# Fitting an antibody to a phage head completion protein

A tryptophan and an arginine on the same protein surface make different demands on a binder. The tryptophan offers a broad, mostly nonpolar ring, while the arginine carries a positive charge at the end of a flexible hydrocarbon stalk. This site on a phage head completion protein from Lutibacter has both, so an antibody must cover greasy surface without leaving polar groups stranded.

The target sequence: MNKKPQIGTLNQPVILNKITTVVSETGQKSKSEVQFINPLWAYLDDVSGNESVDGKVIALNVRKYTVRYNEEILTEGDKMVIVDADGSYNIHSIEQLGRKTYLVLKCSKRE

The starting antibody Fv, with its heavy and light variable domains: VH: EVQLVESGGGLVQPGGSLRLSCAASGFTFTDYLIHWVRQAPGKGLEWVGWIDPLTGNTDYADSVKGRFTISADTSKNTAYLQMNSLRAEDTAVYYCARLDIFRGPLDYWGQGTLVTVSS VL: DIQMTQSPSSLSASVGDRVTITCRASQDINKALAWYQQKPGKAPKLLIYSADKLQSGVPSRFSGSGSGTDFTLTISSLQPEDFATYYCQQAFRTRFTFGQGTKVEIK

Modelled complex:
């Protein structure tokens, strides 16, 4: 079976930032958020992870973004943040879709 | 050096068909989306559609959906725009351009090829 | 669809002038905006991406600003080779839409 992966349209530009923890010489911890990819073209699955309130579809805490394969995203993506028009999302799981073709990023809204 | 070269434009009657080619060189073809953008004489730019040459996935503007088909041959580093059921309003210069999926906009364009749909 | 409205539709300026072109999106597009230059008989050329980032090889007299719905392209000191039509383009959705263009004429 040589079936190509099926995804939606890559139509959502987002910003992908890396988050690192920096420990000073005195042991103090701080976080640094550095822009890695801008824009990252993604497919946002609006149906997945949405809930309805009063007949409206509302994007809540969970989103799935599908992006073209990138090895650094695959290996480091759980230390990255997606910034979209409505806010920022932490990446907490990454699945390959196809063989080095796409990545599916499961994300939750940052607080 | 990055190059995109369109070809295949010409004069065609309404209802006719035409296939445009976009020959790419100087970059890894499967790393980029290939977009088609057209410009009617004296008018602005209109997005037509794109293909991901790696997967064969496509998307189209509503004005051409069902009539136009984008394809790619990765062995020839070439994208194609098959235009069927052509109408007068399809008269335009057709450009291909590449999209860097990790940097964003259409950074390199071909020179364009003119399609004239006229009786 | 996201509509992009440019202003003005045309302008005339002298060499050395500061030129400003504006672009308004019909909805919030964050910084997902590009600017292109098109000379007569030529393909568009990318100038600015992500609203304010200068494309490699583009002279530093070009700059972009804005976020959300209102965006500006500035040419700090107009040169004779800047005679062209300029287009903004939203890159928020892949159904790309362009502004109608701004023709810049050199007096």
């Amino acid at each position: 079976m040589n079936k190509k992966p099926q995804i939606g349209t890559l139509n959502q530009p987002v910003i992908l930032n890396k988050i690192t923890t920096v420990v000073s010489e005195t042991g103090q911890k701080s976080k640094s958020e550095v822009q890695f990819i801008n824009p990252l073209w993604a497919y946002l699955d609006d149906v997945s992870g949405n809930e309805s309130v009063d007949g409206k579809v509302i994007a809540l805490n969970v989103r799935k973004y599908t992006v073209r394969y990138n090895e650094e995203i695959l290996t480091e993506g759980d230390k990255m943040v997606i910034v979209d028009a409505d806010g920022s999302y932490n990446i907490h799981s990454i699945e390959q879709l196809g063989r080095k073709t796409y990545l599916v990023l499961k994300c939750s809204k940052r607080e | 050096e990055v190059q995109l070269v369109e070809s295949g434009g010409g004069l065609v009657q309404p209802g006719g068909s035409l296939r445009l080619s976009c020959a790419a060189s100087g970059f890894t073809f499967t790393d980029y989306l290939i977009h088609w953008v057209r410009q009617a004489p004296g008018k602005g730019l209109e997005w037509v559609g794109w293909i991901d040459p790696l997967t064969g996935n496509t998307d189209y503007a509503d004005s051409v959906k069902g009539r136009f088909t984008i394809s790619a041959d990765t062995s020839k580093n070439t994208a194609y725009l098959q235009m069927n059921s052509l109408r007068a309003e399809d008269t335009a210069v057709y450009y291909c351009a590449r999209l860097d999926i990790f940097r964003g906009p259409l950074d390199y364009w071909g020179q364009g090829t003119l399609v004239t749909v006229s009786s | 669809d996201i509509q992009m409205t440019q202003s003005p539709s045309s302008l005339s300026a002298s060499v050395g002038d500061r030129v400003t072109i504006t672009c308004r999106a019909s909805q919030d597009i964050n910084k997902a905006l590009a600017w292109y230059q098109q000379k007569p008989g030529k393909a568009p050329k990318l100038l600015i991406y992500s609203a304010d980032k200068l494309q490699s090889g583009v002279p530093s007299r070009f700059s972009g600003s804005g976020s959300g719905t209102d965006f500006t392209l500035t040419i700090s000191s107009l040169q004779p080779e800047d005679f062209a039509t300029y287009y903004c383009q939203q890159a928020f959705r892949t159904r790309f839409t362009f502004g109608q263009g701004t023709k810049v004429e050199i007096k």

Every structure and outcome here reflects how a structure prediction model saw the interface, and none was measured in a lab. Residues are numbered sequentially along each chain, without an antibody numbering scheme, and binder residues are labelled heavy or light.

In the starting design, heavy L99 and light A91, T94 and F96 gathered around target W41. Target R68 formed a salt bridge with heavy D52 and a hydrogen bond with the backbone of heavy T30, and lay against heavy L54, I101 and F102. Heavy T55 and N57 hydrogen-bonded to target Y102, while light F92 rested on target P13. Each variant was made from the best design so far, the incumbent.

## The surroundings of target W41 and R68

Heavy L99D/F102Y ranked far lower than the starting design. Heavy L99 had leaned on target W41, and heavy F102 had fitted against target I37, L40, R68 and N70. The variant could not be placed reliably, so there were no new contacts to read. A carboxylate beside an indole and a hydroxyl in a partly greasy patch could each be costly to strip of water.

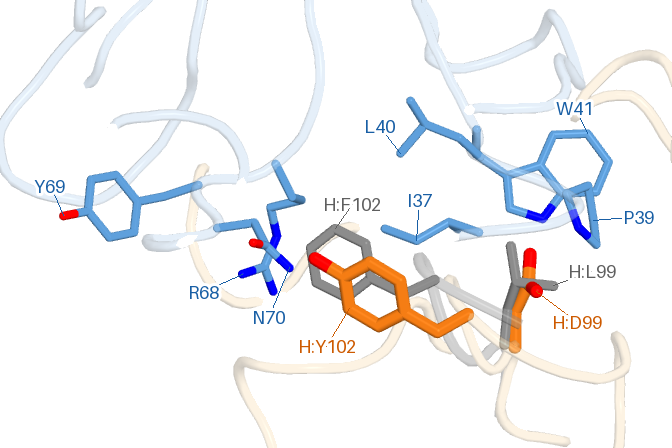
Heavy L99D/F102Y laid onto the incumbent's pose near target I37, L40, W41 and R68, with old side chains gray, new ones orange and target residues blue. Throughout, dashed lines are the polar contacts of just the one model drawn; a bond that most other predictions lack is treated as absent in the text.

Heavy N57L/F102Q was predicted to bind much worse. Leucine could not make the hydrogen bond from heavy N57 to target Y102, and glutamine offered a flexible, polar substitute for the heavy F102 ring. With no trustworthy pose, either loss remained a plausible cause.

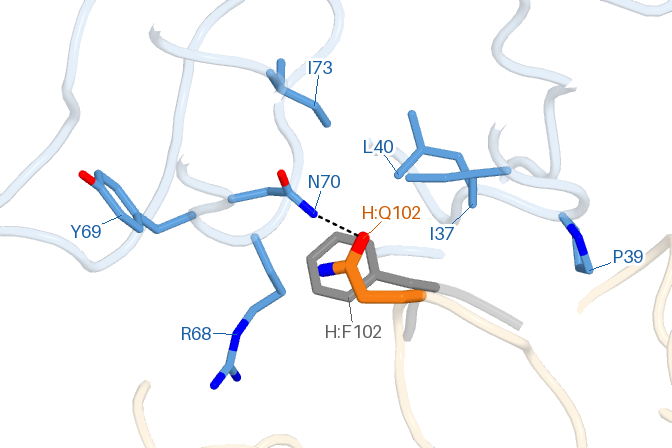
Heavy F102Q beside target I37, L40, R68 and N70.

Pairing heavy R103L with light T94W made the modelled interaction far weaker and left the docking uncertain. Heavy R103 had no consistent contact with the target, whereas light T94 sat against target W41. Tryptophan may have been too bulky for the threonine's space, though the heavy change could also have disturbed its own loop.

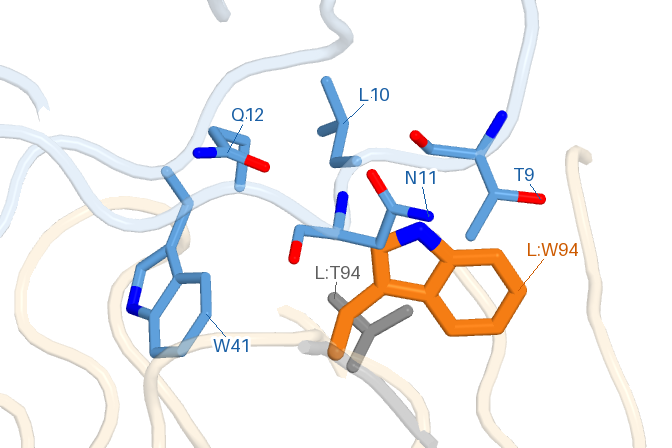
Light T94W laid onto the incumbent's pose, with target L10, N11 and W41.

## The rim of the interface

Heavy G56A/D100H was predicted to be very harmful. Heavy G56 had only grazed target K4, and heavy D100 had no steady partner on the target, so direct contacts did not explain why the pose became unreliable. Loop shape is one possibility, since glycine permits backbone angles that alanine resists.

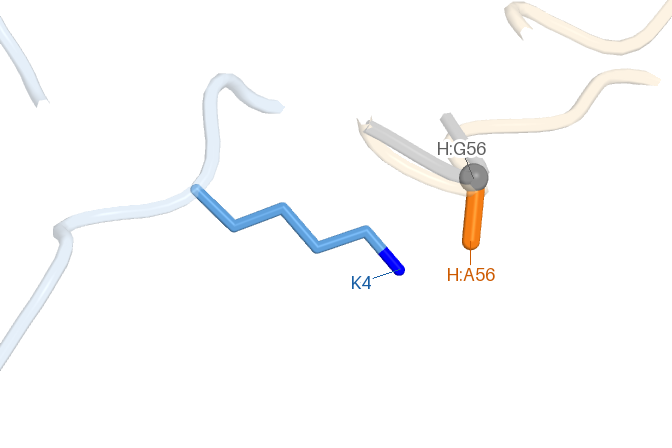
Heavy G56A next to target K4.

With heavy D59R and light T94H, predicted affinity was much lower. The first reversed a charge at the fringe of target T9, and the second put an imidazole where threonine had met target W41. No convincing complex emerged. Both replacements were larger, which suggests crowding without establishing it.

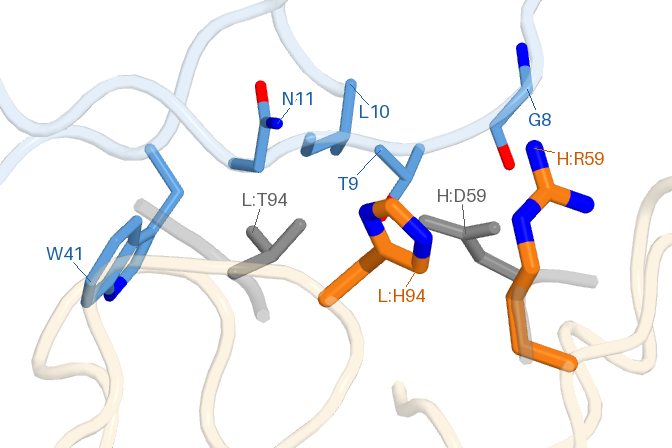
Heavy D59R and light T94H near target T9, L10 and W41.

Heavy W50S/D59Q ranked far below the incumbent and had no well-defined position on the target. Both original residues had merely brushed target T9, too little to account for the result. A large ring such as heavy W50 can support neighbouring loops, and serine may have left that support missing.

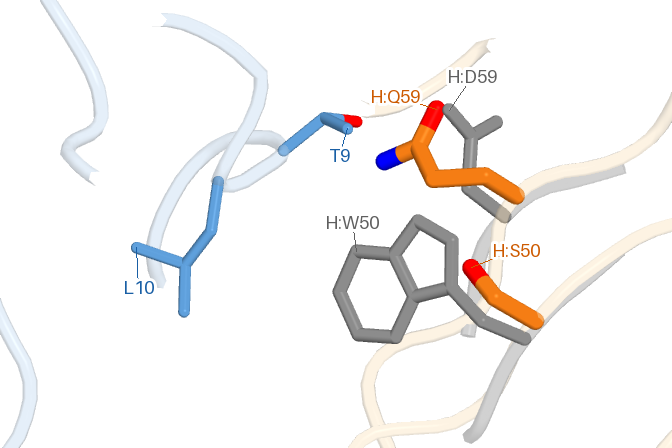
Heavy W50S/D59Q laid onto the incumbent's pose beside target T9 and L10.

The variant combining heavy R103V with light S50T was predicted to bind far worse. Heavy R103 lacked a lasting target contact, and light S50 only skimmed target N38, leaving the resulting uncertain pose unexplained. Both new residues branch close to the backbone, which might have restricted their loops.

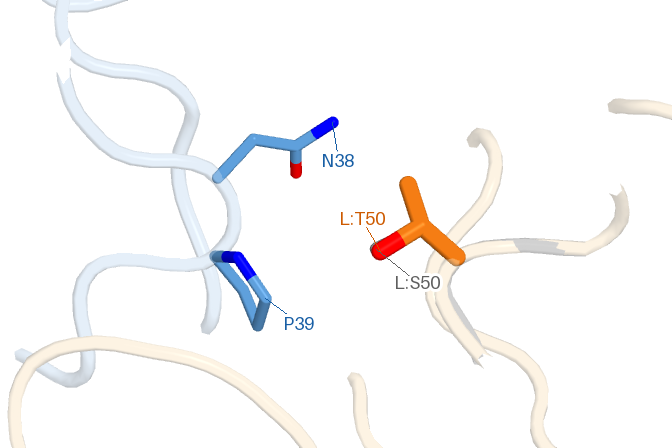
Light S50T laid onto the incumbent's pose near target N38 and P39.

For heavy D100F/G104R, the modelled interaction became much weaker. Heavy G104 had been just within reach of target W41, so an arginine there may have had little room. Heavy D100 also lost its charge to an aromatic ring, and without a dependable structure neither effect could be examined.

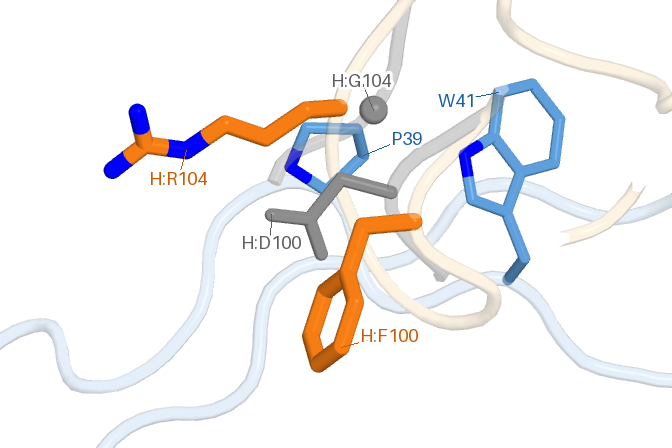
Heavy D100F/G104R laid onto the incumbent's pose, with target P39 and W41.

Heavy D31Y with light S50H was predicted to be harmless, ranking about level with the incumbent. Light H50 lay against target N38 and hydrogen-bonded to its backbone, while heavy Y31 stayed as marginal to target R68 as the aspartate had been. Elsewhere, heavy D52 lost its packing against target R68, heavy T55 its packing against target T101, and heavy N57 its hydrogen bond to target Y102. Gains and losses apparently cancelled, and the starting design stayed in place.

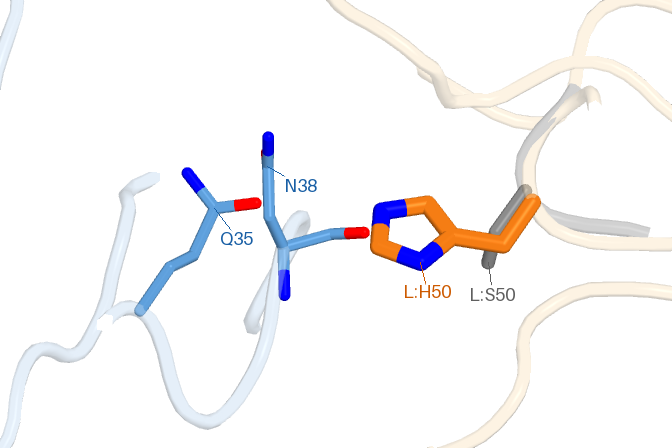
Light S50H near target Q35 and N38, with the old binder laid onto the new pose.

Heavy D31W/W50N gave a far lower predicted affinity, with no settled binding arrangement. The original residues had only faint contacts, heavy D31 with target R68 and heavy W50 with target T9. Heavy position 31 had just accommodated an aromatic ring, so suspicion fell more on losing heavy W50, although neither change was tested alone.

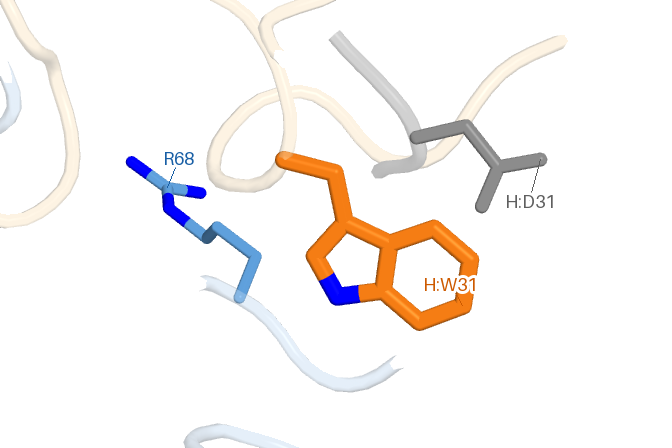
Heavy D31W beside target R68.

## Light CDR3, heavy CDR2 and their partners

Light F92S/T94N was predicted to be strongly harmful. Serine removed the ring that had covered target P13, and asparagine replaced the threonine against target W41. The model could no longer position the antibody with confidence. Proline and tryptophan both present nonpolar faces, which these more polar side chains probably suited poorly.

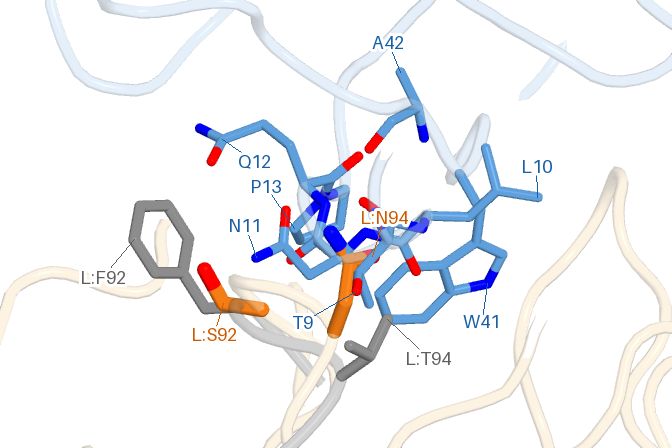
Light F92S/T94N laid onto the incumbent's pose near target N11, P13 and W41.

Light F92Y/R93Y ranked higher and became the incumbent. Light Y92 kept the contact with target P13 and made a hydrogen bond through its backbone to target W41. Light Y93 also settled against target P13, where arginine had made only glancing contact with that proline and target N11. Nearby, light N30 gained a hydrogen bond to target N38. Aromatic faces pair well with proline rings, so fuller coverage of the proline is a reasonable explanation, though the credit belongs to both changes together.

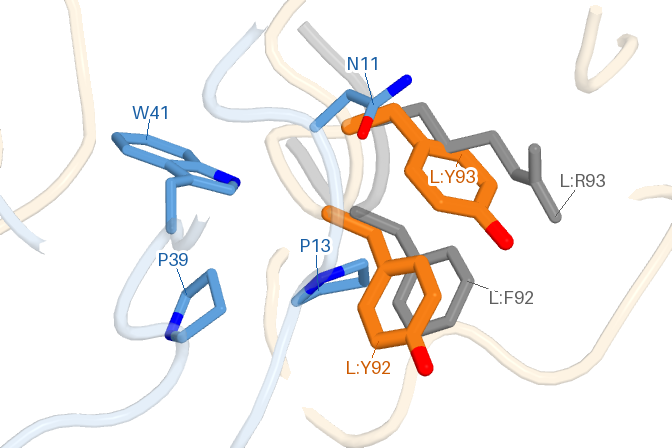
Light F92Y/R93Y with target N11, P13, P39 and W41, the old binder laid onto the new pose.

Heavy D59N with light Y93G was predicted to bind much worse than this new incumbent, and its placement was unreliable. Glycine removed the ring on target P13 and probably loosened the loop. That looked more disruptive than an amide near target T9, but every variant that changed heavy D59 had fared badly, so its role remained open.

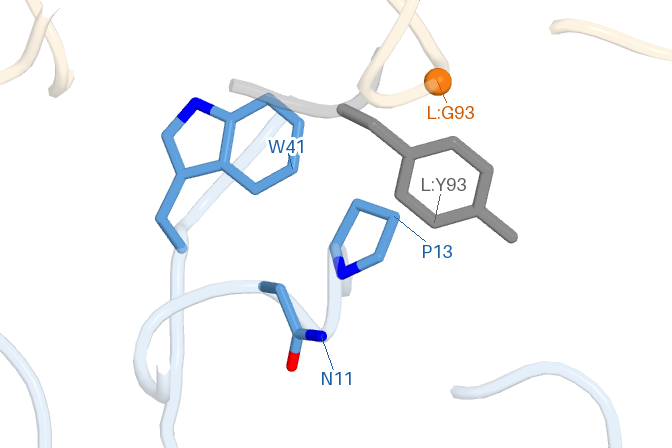
Light Y93G near target N11, P13 and W41.

With heavy T55V and light Y92F, the modelled interaction got stronger, and both changes were carried forward. Heavy V55 kept the packing against target T101 and Y102 while giving up threonine's hydrogen bond to that tyrosine. Light position 92, phenylalanine again, retained its contact with target P13 and its backbone hydrogen bond to target W41, and now reached target P39 too.

Each change removed a hydroxyl while largely preserving shape. A hydroxyl at an interface must compensate for the bonds to water it gives up, and at least one of these may not have done so.

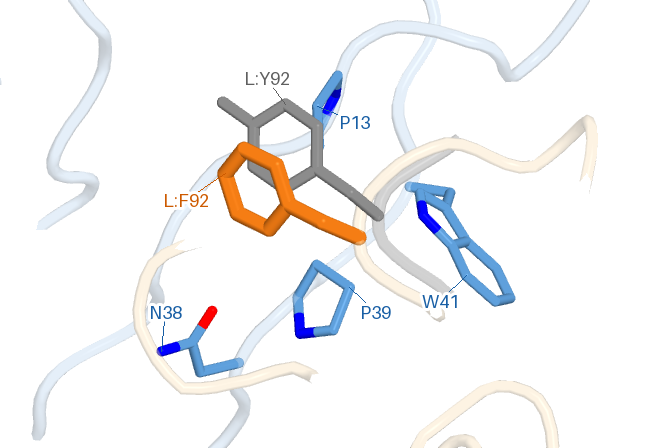
Light Y92F among target P13, N38, P39 and W41.

Heavy T30S with light F92L ranked far lower and yielded no credible pose. Heavy T30 had bonded to target R68 through its backbone, which serine could in principle still do. Light F92 had spanned target P13 and P39, making the loss of its flat ring the likelier cause. Being hydrophobic may not have been enough at this position.

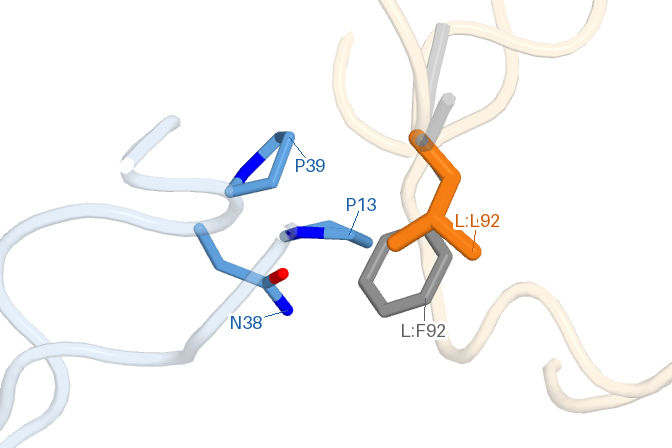
Light F92L laid onto the incumbent's pose beside target P13, N38 and P39.

## Across target R68, Y102 and W41

Predicted affinity was far lower for heavy L54F/F102W. Heavy F54 kept leucine's backbone hydrogen bond to target K4 and its packing against target R68 and T101, and added target Y102. Heavy W102 retained target I37, L40, R68 and N70 and added target Y69, while heavy V55 gained a backbone hydrogen bond to target K4. These contacts did not explain the drop. The larger rings may have fitted only with strain, a reminder that touching more residues need not improve a design.

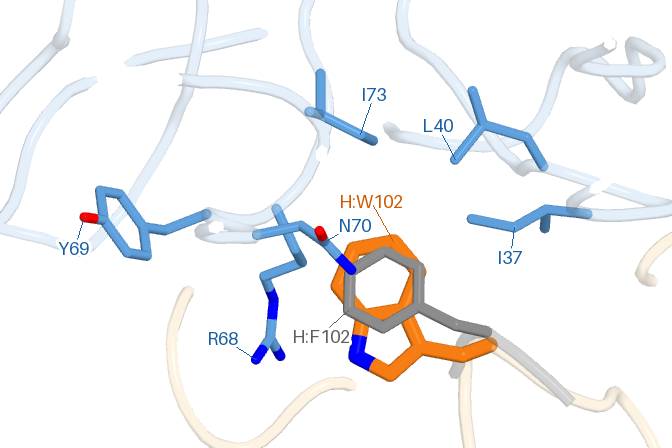
Heavy F102W with target I37, L40, R68, Y69 and N70.

Heavy L33Y/N57D was predicted to be helpful and took over as the incumbent. Heavy L33 had grazed target W41, whereas the tyrosine lightly touched target L10 and R68. Heavy D57 lost asparagine's hydrogen bond to target Y102 and kept only a faint contact. The visible gain came elsewhere, as heavy I101 now pressed against target W41. The pair may have helped the loops settle around the indole, or the added negative charge may have suited a region containing target K4 and R68.

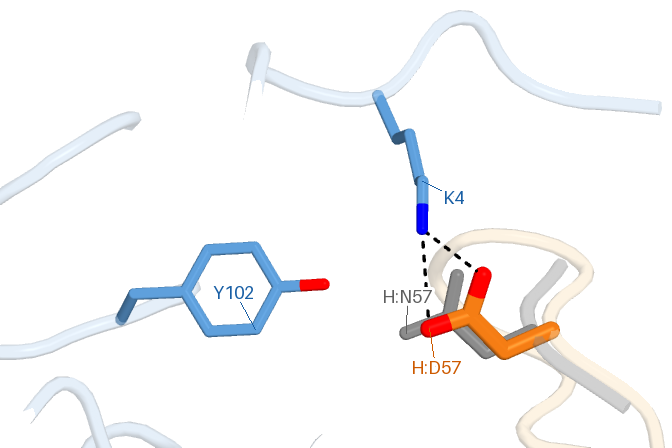
Heavy N57D near target K4 and Y102.

Light T94D/F96A was predicted to bind far worse, and no clear pose remained. Both original side chains had lain against target W41. Aspartate brought a charge toward that ring while alanine removed much of its cover, and either could have undermined the nonpolar enclosure.

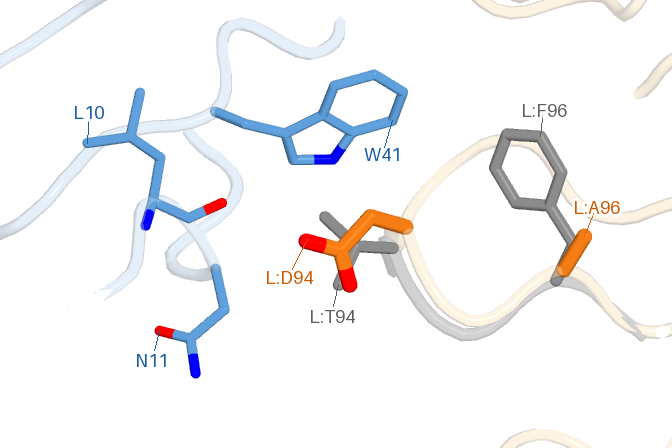
Light T94D/F96A laid onto the incumbent's pose near target L10, N11 and W41.

## The whole interface

The best design overall was the incumbent established by heavy L33Y/N57D. It differed from the start by heavy L33Y/T55V/N57D and light R93Y, since light position 92 had returned to phenylalanine. It ranked far higher than the start, and its interface was predicted with confidence.

Its sequence: VH: EVQLVESGGGLVQPGGSLRLSCAASGFTFTDYYIHWVRQAPGKGLEWVGWIDPLVGDTDYADSVKGRFTISADTSKNTAYLQMNSLRAEDTAVYYCARLDIFRGPLDYWGQGTLVTVSS VL: DIQMTQSPSSLSASVGDRVTITCRASQDINKALAWYQQKPGKAPKLLIYSADKLQSGVPSRFSGSGSGTDFTLTISSLQPEDFATYYCQQAFYTRFTFGQGTKVEIK

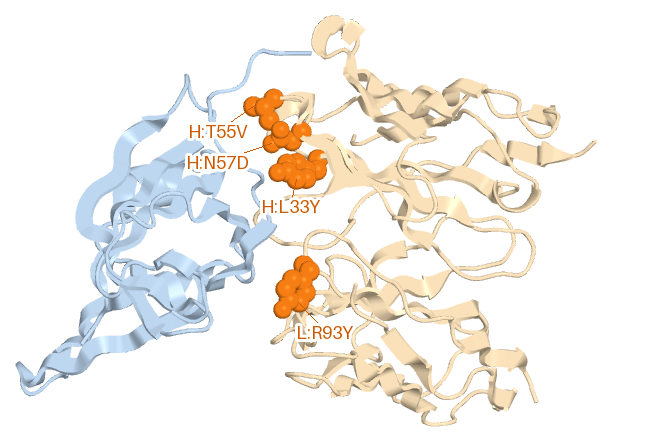
The whole final complex, with the target pale blue, the binder pale orange and side chains that differ from the start as orange spheres.

The predictions favor a binder that surrounds target W41 with uncharged, mostly nonpolar side chains: heavy L99 and I101, light F96 and a compact light T94. Beside them, they favor aromatic rings at light 92 and 93 over target P13, with light F92 and A32 covering target P39 and light N30 hydrogen-bonding to target N38. For target R68, the preferred arrangement combines an acid at heavy 52, the backbone of heavy T30, and packing from heavy L54, I101 and F102. A small hydrophobic residue at heavy 55 suits target Y102, and the top-ranked design pairs tyrosine at heavy 33 with aspartate at heavy 57.

Because changes came in pairs, warnings about single positions are inferences. The predictions argue against adding charge or bulk at the positions closest to target W41, removing the rings at light 92, 93 or 96, making heavy 102 more polar, or enlarging heavy 54 and 102 together. They also favor keeping heavy W50, G56, D59, D100, R103 and G104, which had little contact with the target but may hold the binding loops in shape.